The starting design was a 124-residue nanobody, modelled with all three CDR loops against a surface made mostly of β-strands. Its target was GrlR, a negative regulator of type III secretion, from Rhodopseudomonas. Every structure and outcome here is a computer prediction, and none was measured.

Target sequence: MTNCLRGFYTAEFETARKKAHGVVMLQDGQIRGGDSSFAYVGSYTQDGARVFGNLRGTRHANADHPDHYSVFGIDPVDVDFDGVASDGYVSIEGSARETPSLSMRALLKRIGD

Starting nanobody: EVQLLESGGGEVQPGGSLRLSCAASGFLFFDYTMSWYRQAPGKQREWVSYIKLSGSTGYAESVKGRFTISRDNAKNTLYLQMSSLRAEDTAVYYCAKIKKFPKDLKSVDAVDVWGQGTLVTVKP

Residues are numbered sequentially along each chain, with no antibody scheme. In CDR1, the binder's Phe30 lay across the target's Val84, Ser86, Tyr89 and Ser91. Its neighbour Asp31 hydrogen-bonded to target Ser91 and held target Arg105 through a salt bridge and a backbone hydrogen bond. In CDR2, Leu53 rested on the target's Ser91, Ile92, Glu93 and Arg105, while Ser54 met target Asp82. In CDR3, Lys100 paired with target Glu14 and leaned on Arg105, and Phe101 covered the target's Glu14, Thr15, Ala16, Ser103 and Arg105. This was the first incumbent, the running best on which each new design was built.

The first design combined K52R and F101M, for a large predicted loss. The binder's Lys52 had only grazed target Glu93, whereas Phe101 had spread its ring over a broad patch. With both replaced, the nanobody could not be placed reliably. A flexible methionine may be a poor substitute for a flat ring, though the arginine could share the blame.

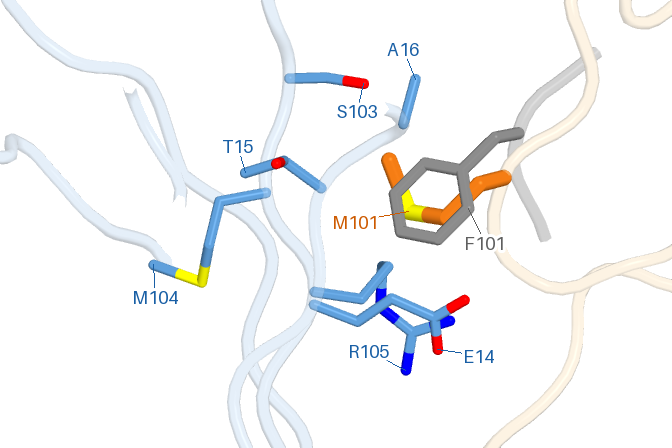
F101M beside target Glu14, Thr15, Ser103 and Arg105, with the old side chain in gray, the new one in orange and target residues in blue. Throughout, dashed lines are the polar contacts of just the one model drawn; the text follows the consensus of the predictions, so the two can differ.

D31Q with F101H was expected to hurt badly. No dependable binding arrangement emerged, so only the old contacts offer clues. Glutamine lacks the charge that paired binder Asp31 with target Arg105, and histidine is smaller and more polar than the phenylalanine that lay against the same arginine. Either edit could have loosened that grip.

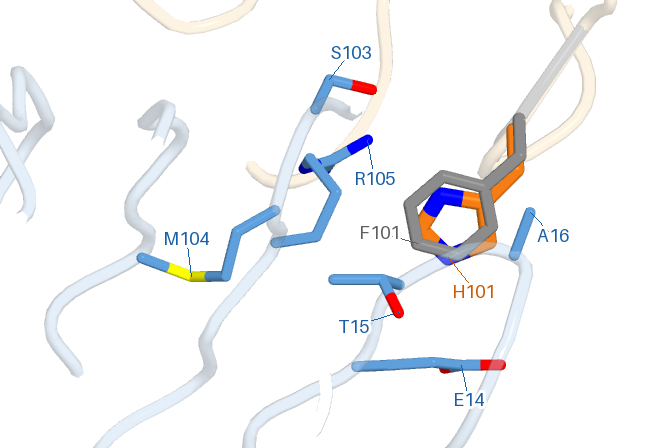
F101H, overlaid on the earlier design's pose, near target Glu14, Thr15, Ser103 and Arg105.

Pairing L53V with F101I gave a steep predicted loss. The nanobody's position became uncertain here too. Both edits kept hydrophobic side chains but made them smaller and branched near the backbone, which may have cost reach toward target Arg105 and its surroundings.

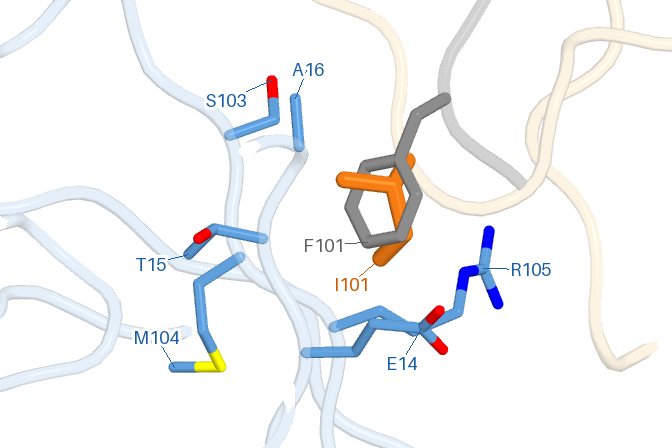
F101I among target Glu14, Thr15, Ala16 and Arg105.

F30L and S54Q together brought a predicted gain, and both were carried into a new incumbent. The binder's Leu30 kept contact with target Val84 and Ser91 but gave up Ser86 and Tyr89, while binder Leu28 settled against target Tyr89 and Leu107. Gln54 still met target Asp82, added Gly83 and was long enough to hydrogen-bond to Glu93. Binder Leu53 also shifted, leaving target Glu93 and Arg105 for Val84. The new hydrogen bond is an appealing explanation, but this design could not separate the edits.

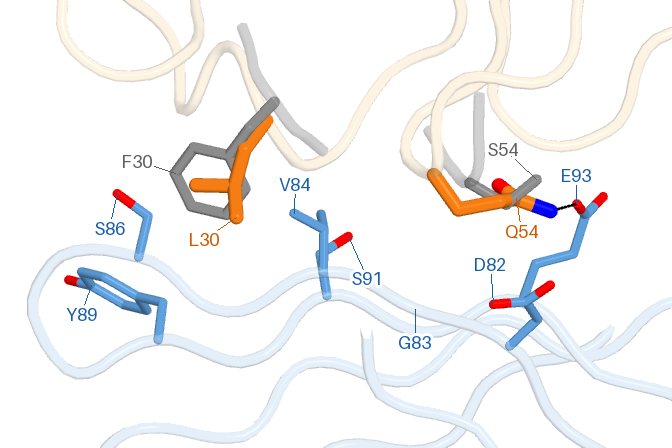
F30L and S54Q with target Asp82, Val84, Tyr89, Ser91 and Glu93.

Next came L30Y and Q54N, a large predicted loss against that incumbent. The model found no convincing fit. Asparagine carries glutamine's amide on a shorter arm and might fall short of target Glu93, while tyrosine brings extra bulk and a hydroxyl to the spot beside target Val84 and Ser91.

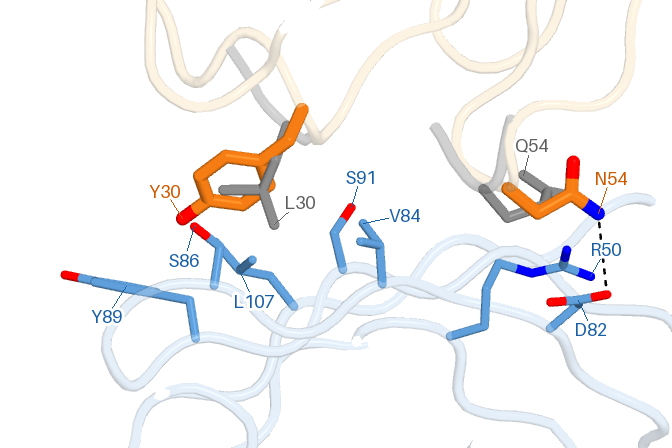
L30Y and Q54N near target Asp82, Val84, Tyr89 and Ser91.

L30A plus F101Y was expected to hurt severely. Alanine removes most of the side chain that had touched target Val84 and Ser91, and tyrosine adds a polar tip to the ring beside target Glu14, Thr15 and Arg105. Without a trustworthy structure, both remained plausible causes.

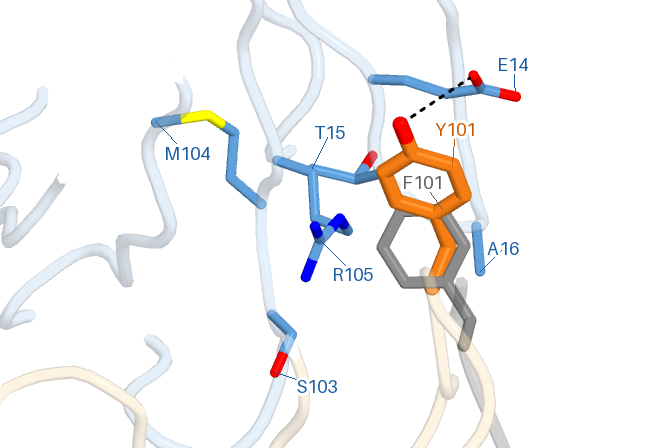
F101Y beside target Glu14, Thr15, Ser103 and Arg105.

With L53I and F101Y, the prediction was a heavy loss. Binder Leu53 had been resting on target Val84, Ser91 and Ile92, and Phe101 on Glu14, Thr15 and Arg105. Although both swaps look conservative, the resulting complex was too uncertain to read new contacts from.

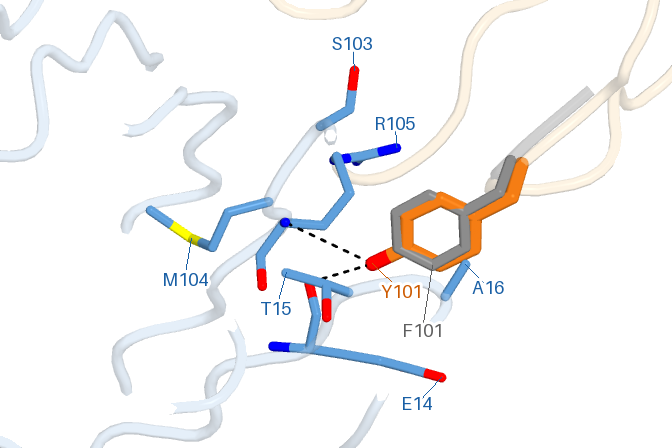
F101Y with target Glu14 to Ala16 and Ser103 to Arg105.

L53I on its own was expected to help, and it joined the incumbent. Ile53 kept target Ser91 and Ile92 and traded Val84 for Arg105, even as binder Lys100 lost its salt bridge to target Glu14. Isoleucine is the same size as leucine but branches closer to the backbone, a shape that may suit this strand surface better. The result also points to F101Y as the damaging edit in the previous design, which differed from this one by just a hydroxyl.

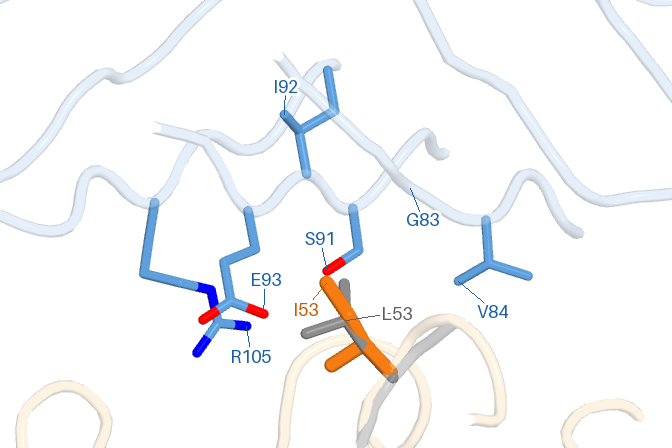
L53I among target Val84, Ser91, Ile92 and Arg105.

Combining L30F and D31S produced a large predicted loss. Binder Leu30 had by now been touching only target Ser91, and phenylalanine extended that to Val84, Ser86 and Tyr89. Ser31, however, kept only the backbone hydrogen bond to target Arg105, losing the salt bridge and the hold on Ser91. Binder Leu28 also left target Tyr89 and Leu107, and Ile53 left Arg105. The missing carboxylate seems the likeliest cause, and a restored bridge from binder Lys100 to target Glu14 did not rescue the design.

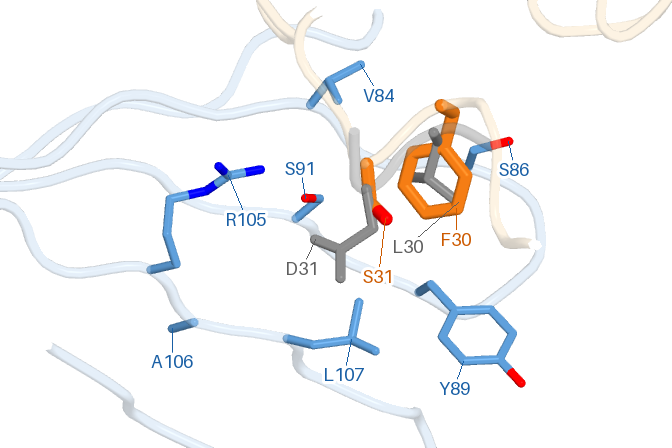
L30F and D31S with target Val84, Tyr89, Ser91 and Arg105.

I53Q and K100Y were expected to hurt a great deal. Where isoleucine had sat snugly on target Ser91, Ile92 and Arg105, the polar glutamine made only glancing contact. Binder Gln54 also lost its hydrogen bond to target Glu93, and Phe101 slipped off target Ser103. Tyr100 did lie against target Arg105 with a backbone hydrogen bond, and binder Lys52 gained a salt bridge to Glu93, but these additions apparently could not offset the damage.

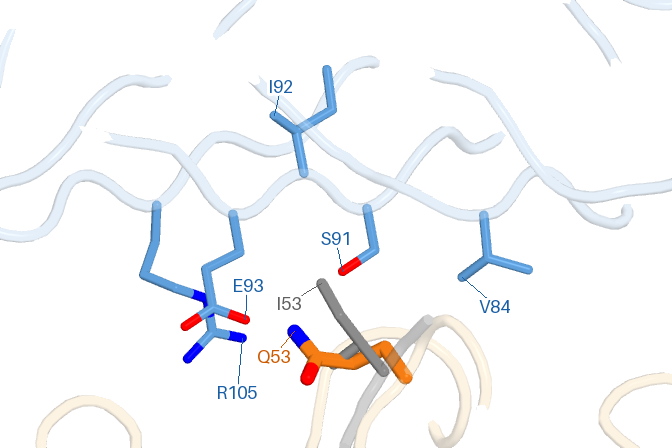
I53Q near target Ser91, Ile92, Glu93 and Arg105.

The design carrying D31A and I53L came out as a predicted loss. Leu53 touched the same target residues as isoleucine had, while Ala31, like serine before it, retained only the backbone hydrogen bond to target Arg105. Among other shifts, binder Leu30 gained a backbone hydrogen bond to target Ser91, and target Glu93 switched partners from binder Gln54 to Lys52. This again suggests that the aspartate matters, although undoing L53I probably contributed.

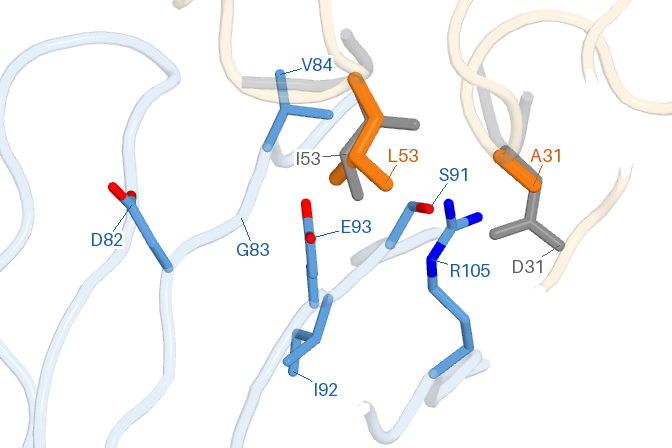
I53L and D31A beside target Ser91, Ile92, Glu93 and Arg105.

For L28N with I53F, the predicted loss was large. The nanobody no longer had a well-defined position. Asparagine put a polar group where binder Leu28 had met target Tyr89 and Leu107, and phenylalanine may have been too bulky for the space that Ile53 filled.

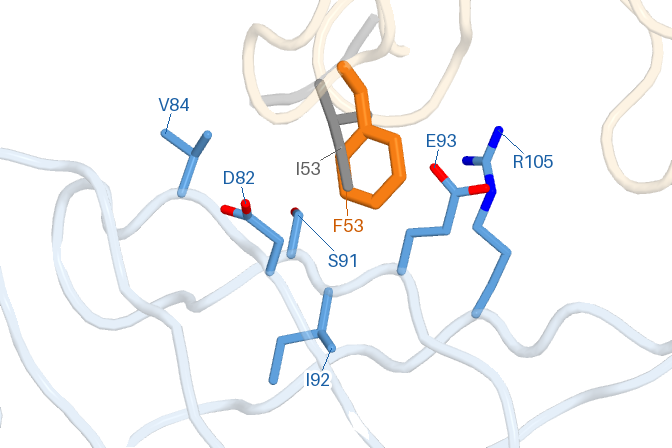
I53F among target Val84, Ser91, Ile92 and Arg105.

Y32N alongside Q54L was expected to hurt. Binder position 32 only brushed target Arg105 with either side chain. Leu54 lay against target Asp82, Gly83 and Glu93, but its hydrocarbon side chain could not donate glutamine's hydrogen bond. That may explain the loss, which came despite added contacts from binder Ile53 and Lys100.

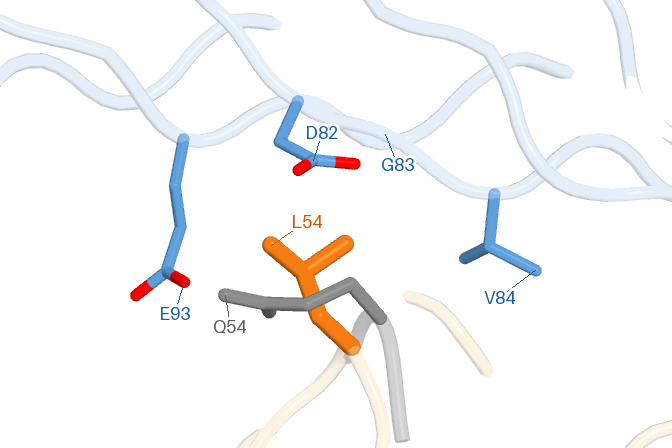
Q54L with target Asp82, Gly83, Val84 and Glu93.

L30F with S56K yielded a predicted gain, and this design became the incumbent. With Asp31 intact beside it, binder Phe30 spread over target Ser86, Tyr89, Ser91 and Leu107, taking over the patch that Leu28 had covered. Binder Lys52 formed a salt bridge to target Glu93 while Gln54 kept its hydrogen bond there and reached Gly83, and Phe101 picked up target Met104. Lys56 made no lasting contact, though its positive charge might complement the acidic surface facing CDR2 from a distance. Neither edit was tried alone, so the credit belongs to the pair.

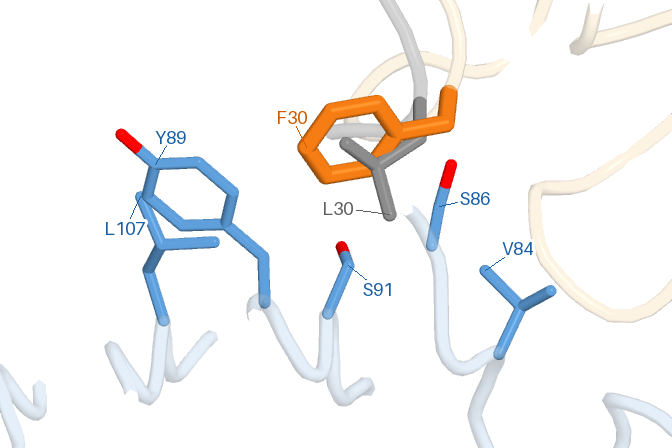
L30F beside target Val84, Ser86, Tyr89, Ser91 and Leu107.

Adding L28I and Y32M led to a sharp predicted loss. Before and after, binder position 28 merely skimmed target Leu107, as position 32 did Arg105, and the changes elsewhere were small and mixed. The contacts do not explain this result.

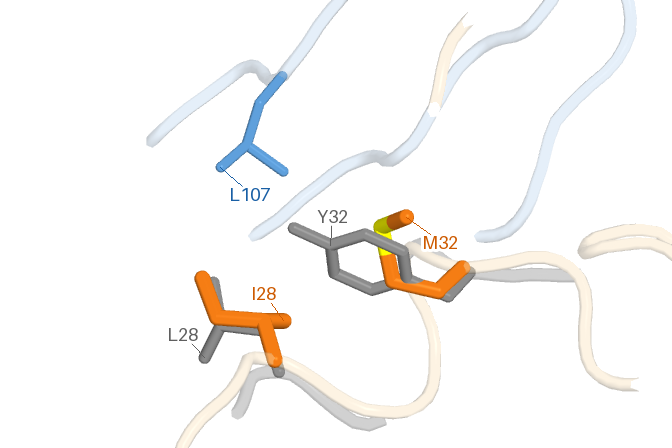
L28I and Y32M with target Leu107.

The single edit K100F was expected to hurt substantially. The ring sat more closely on target Arg105 than lysine had, and the only contact lost was between binder Gln54 and target Gly83, which hardly accounts for so large an effect. Removing a positive charge near target Glu14, lysine's partner in several designs, may be the cost. That would also fit the earlier design containing K100Y.

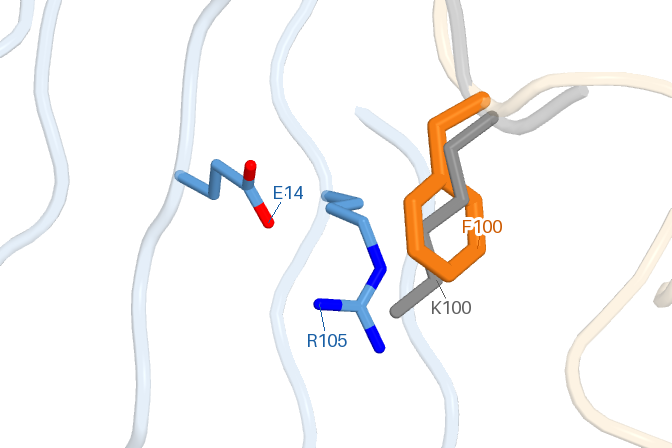
K100F near target Glu14 and Arg105.

Q54G, made alone, registered a predicted loss. Lacking a side chain, Gly54 only grazed target Arg50, Asp82 and Gly83, and the hydrogen bond to Glu93 disappeared. New contacts from binder Ile53 to target Glu93 and from Lys100 to Glu14 did not make up the difference. This isolates a contribution from glutamine, probably through both its reach and its amide.

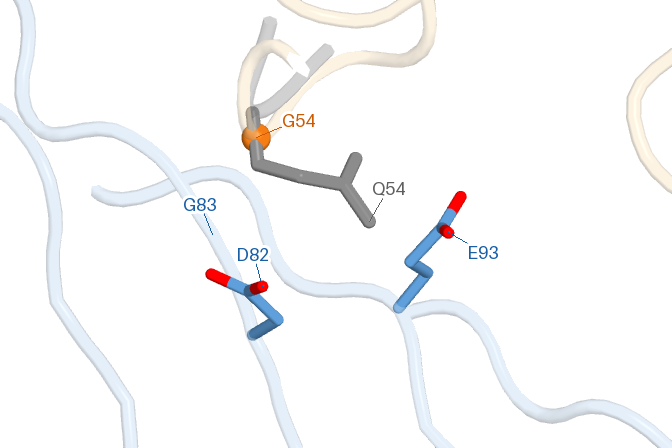
Q54G beside target Asp82, Gly83 and Glu93.

F30S amounted to a major predicted loss. The binder's ring had spanned target Ser86, Tyr89, Ser91 and Leu107, and with serine in its place the model could not settle on a complex. A small polar side chain probably leaves this partly hydrophobic patch uncovered.

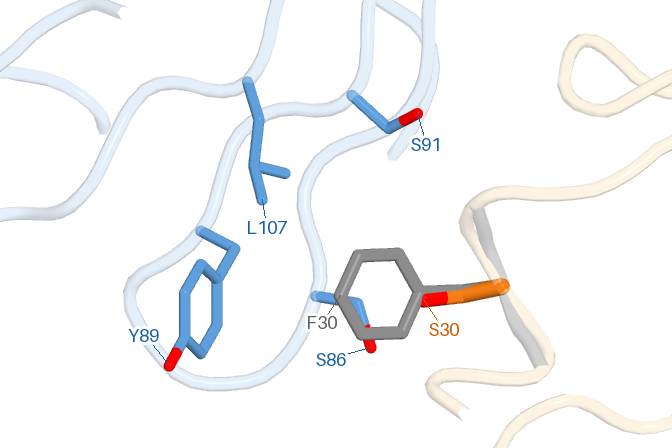
F30S, overlaid on the earlier design's pose, with target Ser86, Tyr89, Ser91 and Leu107.

I53W together with F101Y was expected to hurt greatly. No reliable placement was found. Tryptophan is much larger than the isoleucine that had fitted against target Ser91, Ile92 and Arg105, but F101Y was already implicated in a large loss, so tryptophan's own effect is unclear.

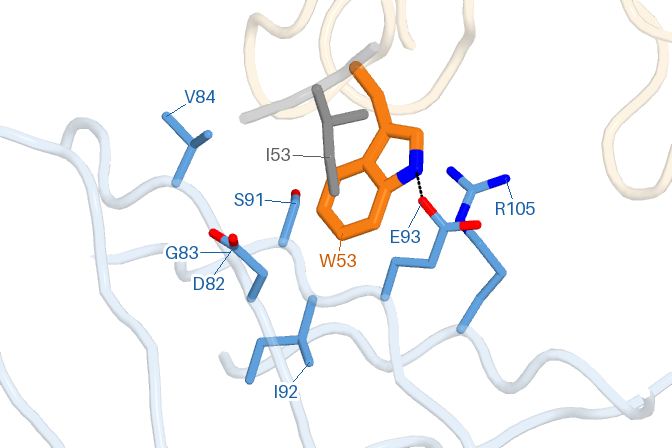
I53W among target Val84, Ser91, Ile92, Glu93 and Arg105.

The best design overall was the incumbent produced by L30F and S56K. Because position 30 had returned to phenylalanine, it differed from the start only by L53I, S54Q and S56K. It represented a large predicted gain over the starting nanobody, with an interface modelled at moderate confidence.

Final nanobody: EVQLLESGGGEVQPGGSLRLSCAASGFLFFDYTMSWYRQAPGKQREWVSYIKIQGKTGYAESVKGRFTISRDNAKNTLYLQMSSLRAEDTAVYYCAKIKKFPKDLKSVDAVDVWGQGTLVTVKP

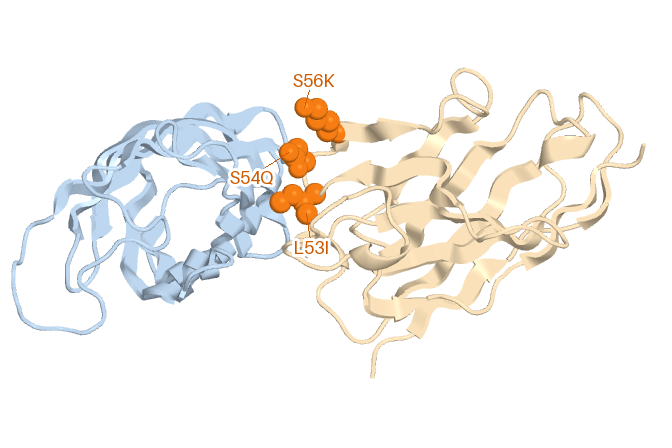
The whole final complex, with the target in pale blue, the binder in pale orange and the side chains that differ from the start as orange spheres.

Against this target, the predictions favor a binder that surrounds the target's Arg105 and covers the neighbouring strand around Ser91. Binder position 31 does best with aspartate, whose carboxylate serves both residues. Position 101 favors phenylalanine: every design that replaced it fared far worse, although only tyrosine's effect could be separated from an accompanying edit. Position 53 suits a medium-sized hydrophobic side chain, with isoleucine ahead of leucine, and position 30 suits phenylalanine or leucine.

Along the target's acidic patch at Asp82 and Glu93, the predictions favor glutamine at binder position 54 as a long hydrogen-bond donor, with Lys52 nearby to form a salt bridge. They also favor keeping Lys100 near target Glu14, while Lys56 has support only as part of a pair. They discourage shrinking position 30 or 54, removing the charge at 31, adding a hydroxyl at 101 and placing an aromatic ring at 100. More tentatively, they argue against polar or bulky residues at 53, and against treating the binder's Leu28 and Tyr32 as free to change just because their contacts look light.